User: The target is a SPOR domain-containing protein from Thiotrichales.

Target sequence: MKIKNHLIKIISILLMVANHQVMADAILGKIYSDPKYTHPSFRPYDLPFELPTPFTGAESVSFYAIILKSLPKCSLQDSERTKAQAYFPKNKVFYGKTGCTGDYLDDLISYTNVNSDDYDFLAVYAGANLTQAKKLAERVKRLDQFAGYNIRKMQVSYTLP

Starting minibinder: MIIYEKDLKNPKIRKKMRRMMEKQISKLQKRLKKKIKEGDVKGAAYAAGMVSAYLKKKRYLFG

Here is the predicted structure of the unmutated complex.
């Protein structure tokens, strides 16, 4: 089975003009309104472009996420992201469940400021500044299913073996 | 920021990449210990392979 390279190439060209320092916010925000183009985690291939090779690592700018829930490691179901996404049509809902999916690409991802050793987490991208994140958190506060939410400043990174 | 091997000439980028590698290795070593404790032979073998790959890459990049 062959991979469709022309779509990946076109998307990669469109996004390679982005500045490295602002790229993470643009990438993290641009595709959240169309969930069919995003994987539940921030994998390199969830972005609408192929990262140039060879690279050895990549790191986002700092951003805010609202942790919607945390569950014991490998107990977060994929459907929980899909259901949660419906509440946030303008923001990417993503999860961190590395080591739980059997996909080695998920193991290349690291998030700061979370306990990914012991927990899976479900989160919504909340923007590049705290004021924006607090505004989104007021919406989350009204959703009983996410009563334990908290705002976290984090980065996502990719490290190739 | 995307980090290429040639960028490792810059001391700040080199230090950052080394830290990223060390964090990955630590994460996978903890997973390996957990999988051994759980008796998950396949999971342990996978984690050990990932640790080995990252250690080899770290040695290649940083000596």
């Amino acid at each position: 089975m062959k991979i469709k390279n022309h779509l990946i190439k076109i998307i990669s060209i469109l996004l390679m003009v982005a500045n490295h320092q602002v790229m993470a916010d643009a990438i993290l925000g641009k595709i959240y309104s169309d969930p069919k183009y995003t994987h539940p985690s921030f994998r390199p291939y969830d972005l609408p472009f192929e990262l140039p090779t060879p690279f050895t690592g990549a790191e986002s700018v700092s951003f805010y996420a609202i942790i919607l829930k945390s569950l014991p490691k490998c107990s977060l179901q994929d459907s929980e992201r899909t259901k949660a996404q419906a509440y946030f049509p303008k923001n990417k809902v993503f999860y961190g469940k590395t080591g739980c999916t059997g996909d080695y690409l998920d193991d290349l991802i690291s998030y700061t400021n979370v306990n990914s050793d012991d927990y899976d987490f479900l989160a919504v991208y909340a923007g590049a500044n705290l004021t924006q994140a607090k505004k989104l958190a007021e919406r989350v506060k009204r959703l009983d299913q996410f009563a334990g939410y908290n705002i976290r400043k984090m980065q996502v990174s990719y490290t190739l073996p | 920021m995307i980090i290429y091997e040639k960028d490792l000439k810059n001391p700040k980028i080199r230090k950052k990449m080394r830290r990223m590698m060390e964090k990955q290795i630590s994460k996978l070593q903890k997973r390996l210990k957990k999988k051994i404790k759980e008796g998950d032979v396949k999971g342990a073998a996978y984690a050990a392979g990932m640790v080995s790959a990252y250690l080899k890459k770290k040695r290649y990049l940083f000596g």

All the structures, and every gain, loss or tie, are computed estimates rather than measurements.

What happens with alanine in place of the binder's Glu5?

Model: Computed binding drops sharply. Glu5, in the first helix, only grazes the target's Thr56, yet the mutant has no reliable pose. So faint a contact doesn't explain the loss.

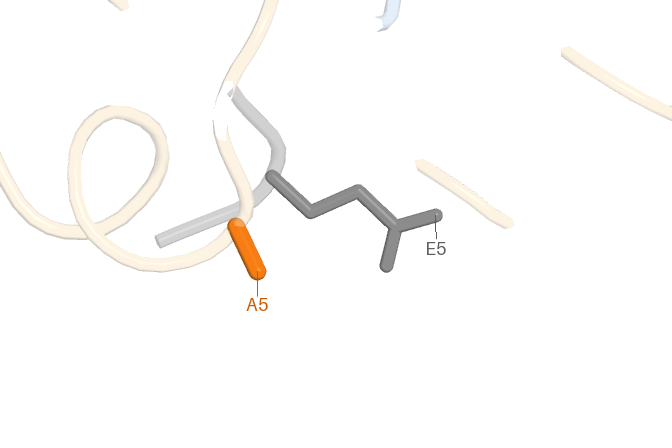
Alanine replacing Glu5, overlaid on the earlier pose with no target residue near enough to draw; close-ups show old side chains gray, new ones orange and target residues blue. Here and below, any dashes link polar atoms that lie close in one sampled model; only those that persist from model to model count as bonds in the text.

User: And leucine in place of Ile3?

Model: It ranks lower. This strand position keeps its backbone hydrogen bonds to the target's Thr56 and Gly57, but stops packing against Thr56, and the binder's Met17 loses Gly57. Isoleucine, branched close to the backbone, probably suits the strand better.

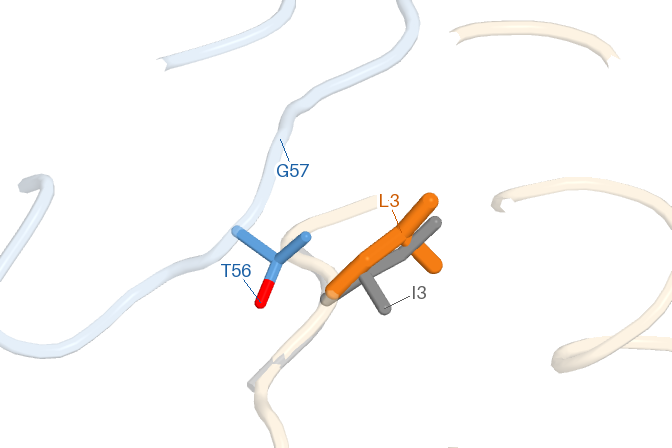
Leucine replacing Ile3, with target Thr56 and Gly57.

User: What about leucine in place of Tyr4, with methionine in place of Arg31?

Model: This mutant is more likely to bind, by the model, and becomes the current lead. Leu4, in a loop, keeps the target's Phe55 but lets go of Pro54. Met31, in the second helix, still rests against the target's Gly99 but gives up arginine's salt bridge to Asp107. The binder's Gln24 and Lys27 also gain hydrogen bonds to target Ser110. Neither change can be credited alone.

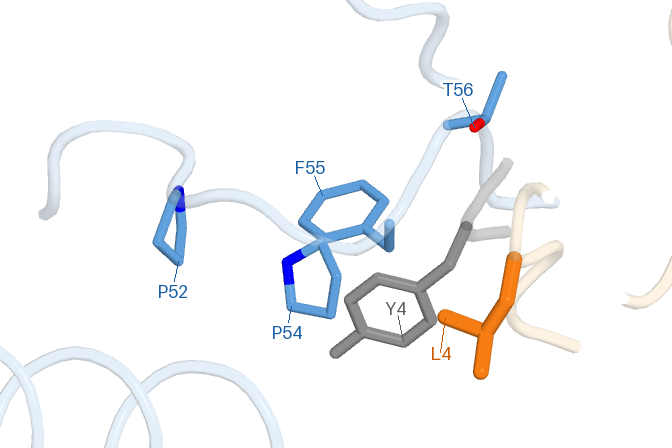
Leucine replacing Tyr4, with target Pro52, Pro54, Phe55 and Thr56.

User: Arginine in place of Lys27, plus methionine in place of Tyr54?

Model: Computed binding goes down. Arg27 keeps the target's Ser110 but loses lysine's contact with Thr98 and its hydrogen bonds to the backbone of Asp107 and Ile109. In the third helix, Met54 lacks the hydroxyl that bonded to the target's Thr159 backbone, and no longer touches Leu160. Either change could be responsible.

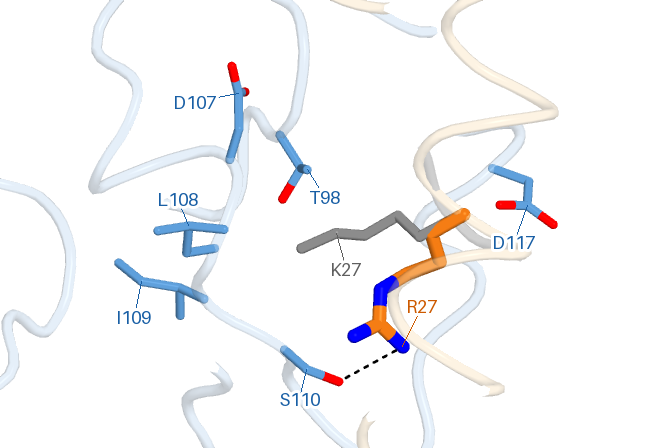
Arginine replacing Lys27, with target Thr98, Asp107, Ile109 and Ser110.

User: How does phenylalanine in place of Leu28 fare?

Model: It ranks higher and takes over as the current lead. Leu28, in the second helix, had no lasting target contact, whereas the larger ring lies against the target's Asp107. That added packing seems to outweigh the hydrogen bonds lost from binder Lys27 to target Ser110 and from binder Lys35 to target Gly99.

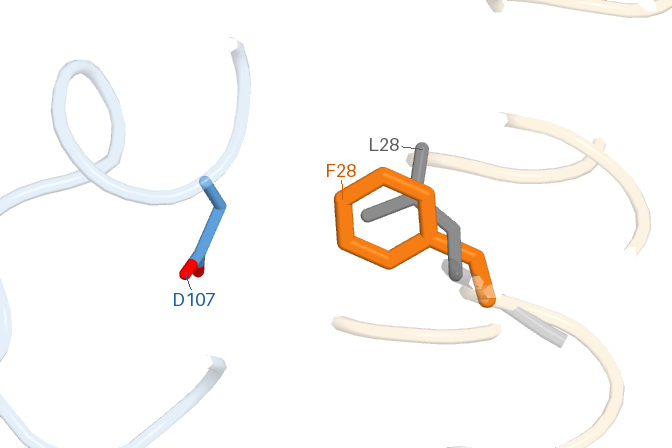
Phenylalanine replacing Leu28, with target Asp107.

User: Glutamate in place of Ile2?

Model: The mutant is far less likely to bind, by the model. Ile2, on the strand, nestles against the target's Phe49, Leu51 and Pro52, and with glutamate no dependable pose emerges. Burying a charge in that hydrophobic patch is probably too costly.

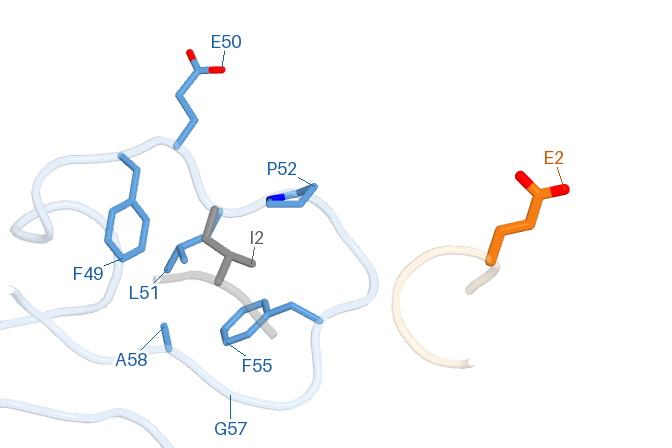
Glutamate replacing Ile2, overlaid on the earlier pose, with target Phe49, Leu51 and Pro52.

User: What does lysine in place of Gln24 do?

Model: Computed binding stays about level, so the current lead stands. Like glutamine, lysine bonds to the target's Asp107 backbone and touches Thr159, and it adds hydrogen bonds to Ile109 and Ser110. But the binder's Lys27 leaves Asp107 and Ile109 for Ser116 and Asp117. The neighbors appear to trade partners with little net benefit.

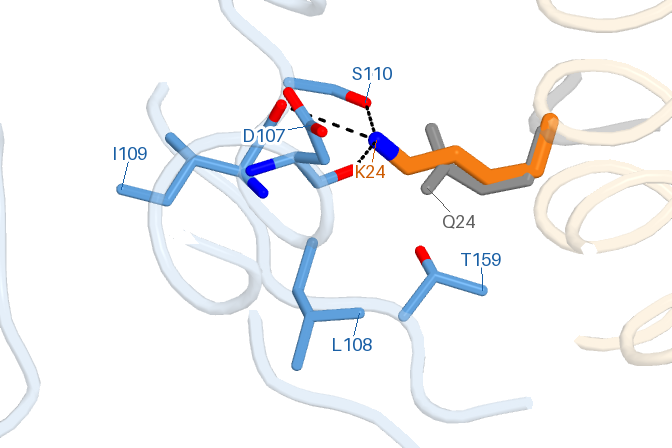
Lysine replacing Gln24, with target Asp107, Ile109, Ser110 and Thr159.

User: And asparagine in place of Ile3?

Model: It ranks far lower. Isoleucine pairs with the backbone of the target's Thr56 and Gly57, while this mutant has no trustworthy pose. Asparagine is polar and generally a poor strand former, which may undermine the pairing.

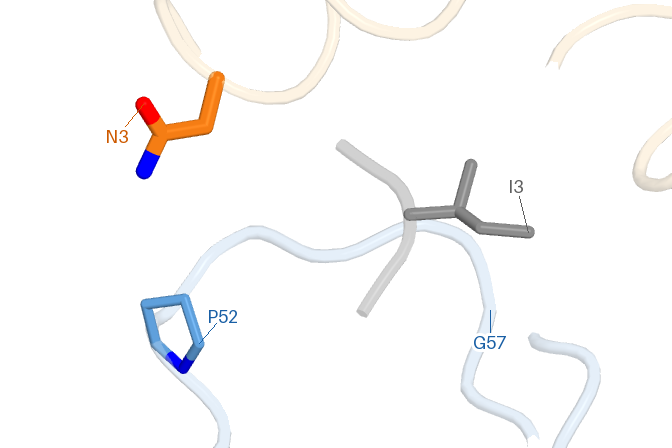
Asparagine replacing Ile3, overlaid on the earlier pose, with target Pro52 and Gly57.

User: Lysine in place of that same Ile3?

Model: Computed binding falls steeply. The pose shifts, Lys3 holds no stable target contact, and the binder's Met1 loses its backbone pairing with the target's Glu59. A flexible, charged side chain seems to hold the strand less well than isoleucine.

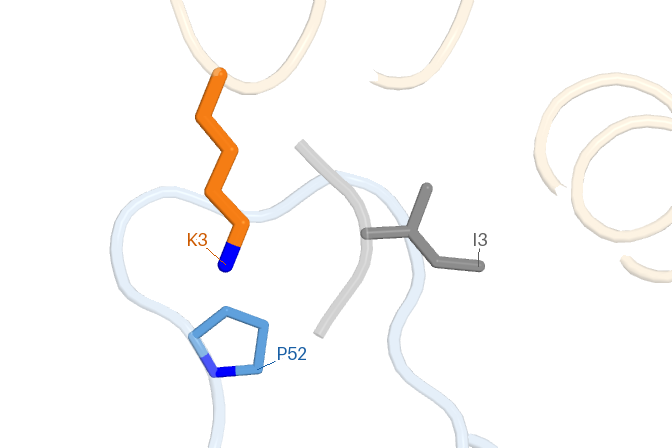
Lysine replacing Ile3, with the old binder overlaid on the new pose, and target Pro52.

User: How about phenylalanine in place of Tyr54 and arginine in place of Lys57?

Model: Together they rank lower. Phe54 keeps tyrosine's packing and adds the target's Leu108, but cannot hydrogen-bond to the Thr159 backbone. Arg57, also in the third helix, swaps a hydrogen bond to the target's Pro161 backbone for one to Thr56. Those backbone bonds may matter, though the two effects can't be separated.

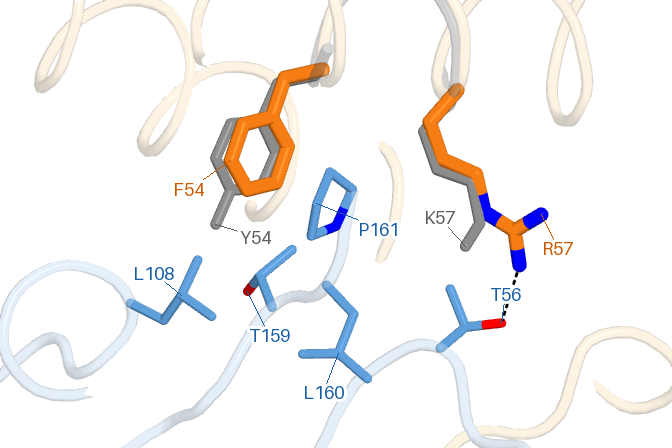
Phenylalanine replacing Tyr54 and arginine replacing Lys57, with target Thr56, Leu108, Thr159, Leu160 and Pro161.

User: Leucine in place of Met1, along with tyrosine in place of Gln24?

Model: By the model, this mutant is less likely to bind. Leu1 preserves the backbone pairing with the target's Glu59. Tyr24 gives up the target's Asp107 backbone for those of Leu108, Ser110 and Ser157, while the binder's Lys27 loses Thr98. Position 24 touches more of the target, so the contacts don't readily explain the decline.

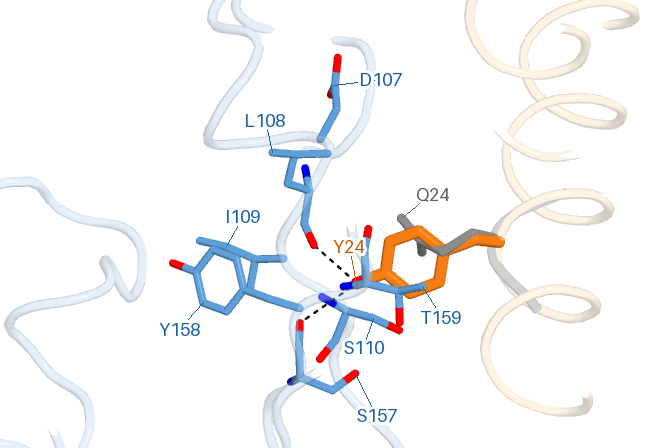
Tyrosine replacing Gln24, with the old binder overlaid on the new pose, and target Asp107, Leu108, Ser110 and Ser157.

User: Glutamine in place of Met21, and proline in place of Lys57?

Model: Computed binding goes down. Met21, in the second helix, sat against the target's Thr159, which glutamine merely brushes. Pro57 loses lysine's packing and hydrogen bond with the target's Pro161, although the binder's Ala53 now touches that residue. Proline may also distort the helix, but either change could carry the cost.

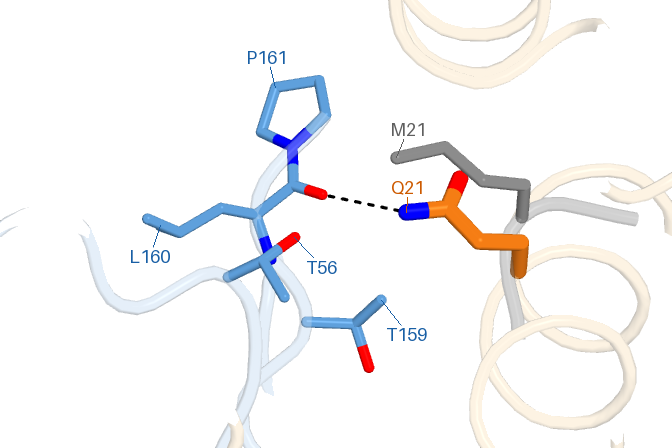
Glutamine replacing Met21, with target Thr56, Thr159, Leu160 and Pro161.

User: What about arginine in place of Lys34?

Model: It ranks higher, making it the current lead. Lys34, in the second helix, hardly reached the target's Lys73. Arginine lies against it, and the binder's Met50 gains contact with target Tyr104. Arginine and lysine are both positive, so the benefit presumably comes from packing rather than charge.

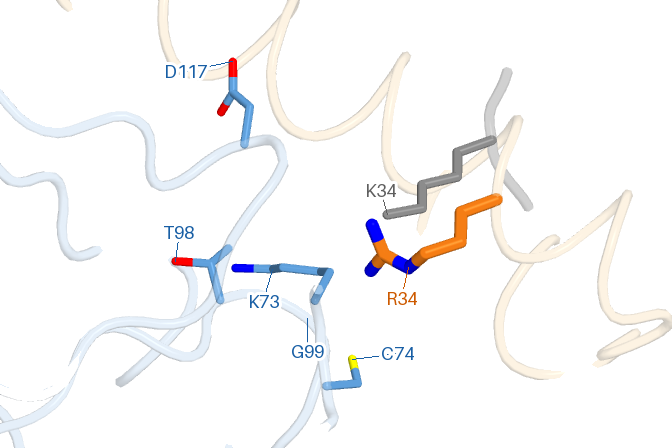
Arginine replacing Lys34, with target Lys73, Thr98 and Gly99.

User: Tyrosine in place of Lys35?

Model: It ranks about the same and isn't carried forward. Lysine only skimmed the target's Gly99, while tyrosine packs there and hydrogen-bonds to its backbone. However, binder Tyr46 stops packing against target Asp107, and binder Met50 leaves target Tyr104. The gains and losses may cancel.

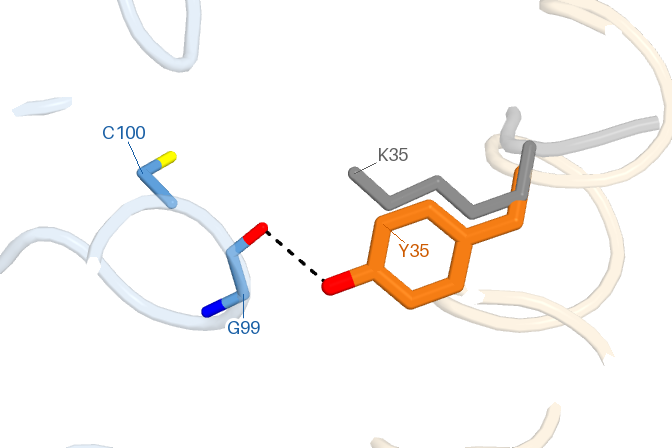
Tyrosine replacing Lys35, with target Gly99 and Cys100.

User: And arginine in place of Ile3?

Model: The model finds it less likely to bind. Arg3 retains the strand pairing and adds a salt bridge to the target's Glu59, but binder Met31 loses target Thr98, and binder Arg34 loses target Lys73. The new charge pair apparently doesn't make up for isoleucine's fit.

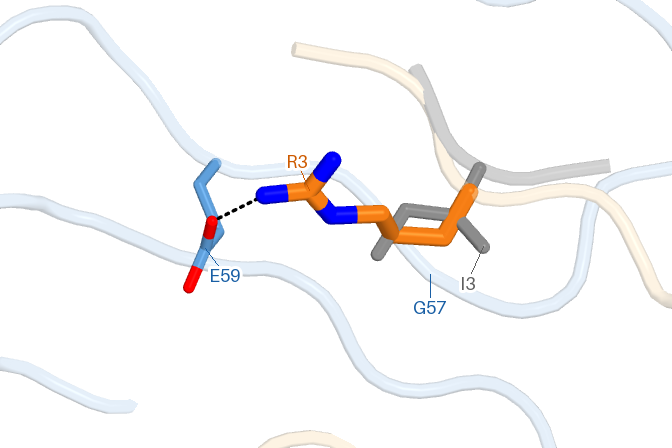
Arginine replacing Ile3, with target Gly57 and Glu59.

User: Arginine in place of Phe28, with asparagine in place of Arg34?

Model: Computed binding goes down a long way. Arg28 still touches the target's Asp107 and adds a salt bridge and a bond to its backbone, but the shorter Asn34 loses Lys73. The binder's Lys23 and Gln24 also lose hydrogen bonds to the backbone of target Tyr111 and Asp107, respectively. Both changes remove residues that helped earlier, and their shares of the loss are unknown.

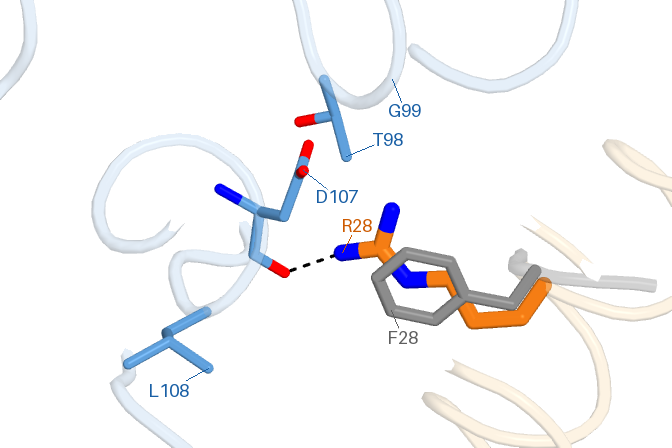
Arginine replacing Phe28, with target Thr98, Gly99, Asp107 and Leu108.

User: Which design is best overall?

Model: The one carrying Leu4, Phe28, Met31 and Arg34. It ranks far higher than the start, and its interface is predicted with confidence.

Final sequence: MIILEKDLKNPKIRKKMRRMMEKQISKFQKMLKRKIKEGDVKGAAYAAGMVSAYLKKKRYLFG

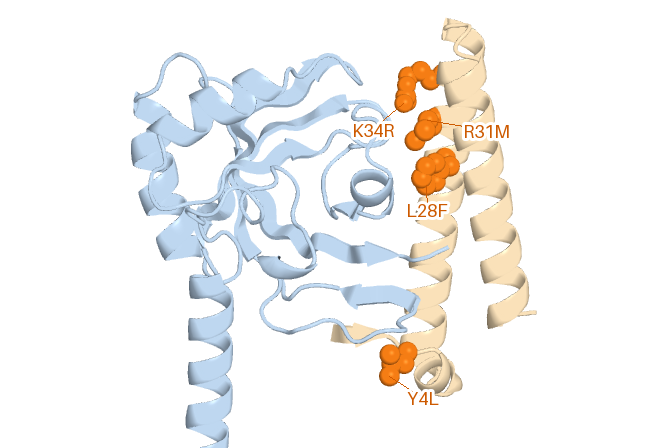
The final complex, with the target pale blue, the binder pale orange and side chains that differ from the start as orange spheres.

User: So what does this target want from a binder?

Model: The predictions favor a short binder strand paired with the target's Thr56, Gly57 and Glu59. It needs a hydrophobic residue at position 2, against the target's Phe49, Leu51 and Pro52. At position 3, isoleucine beats leucine, asparagine, lysine and arginine.

Along the second helix, they favor packing from binder Phe28 against target Asp107 and from binder Arg34 against target Lys73. Leu4 and Met31 are supported only as a pair. Glutamine or lysine at binder position 24, beside Lys27, supplies hydrogen bonds to the target backbone around Asp107. The binder's Met21, Tyr54 and Lys57 cover the target's Thr159 to Pro161 and look worth keeping, though they were only changed in combinations.

The predictions argue against charge at binder position 2 and against alanine at position 5, despite Glu5's faint contact. They also warn against chasing contacts for their own sake, since mutants with new salt bridges to the target's Glu59 or Asp107 still rank lower.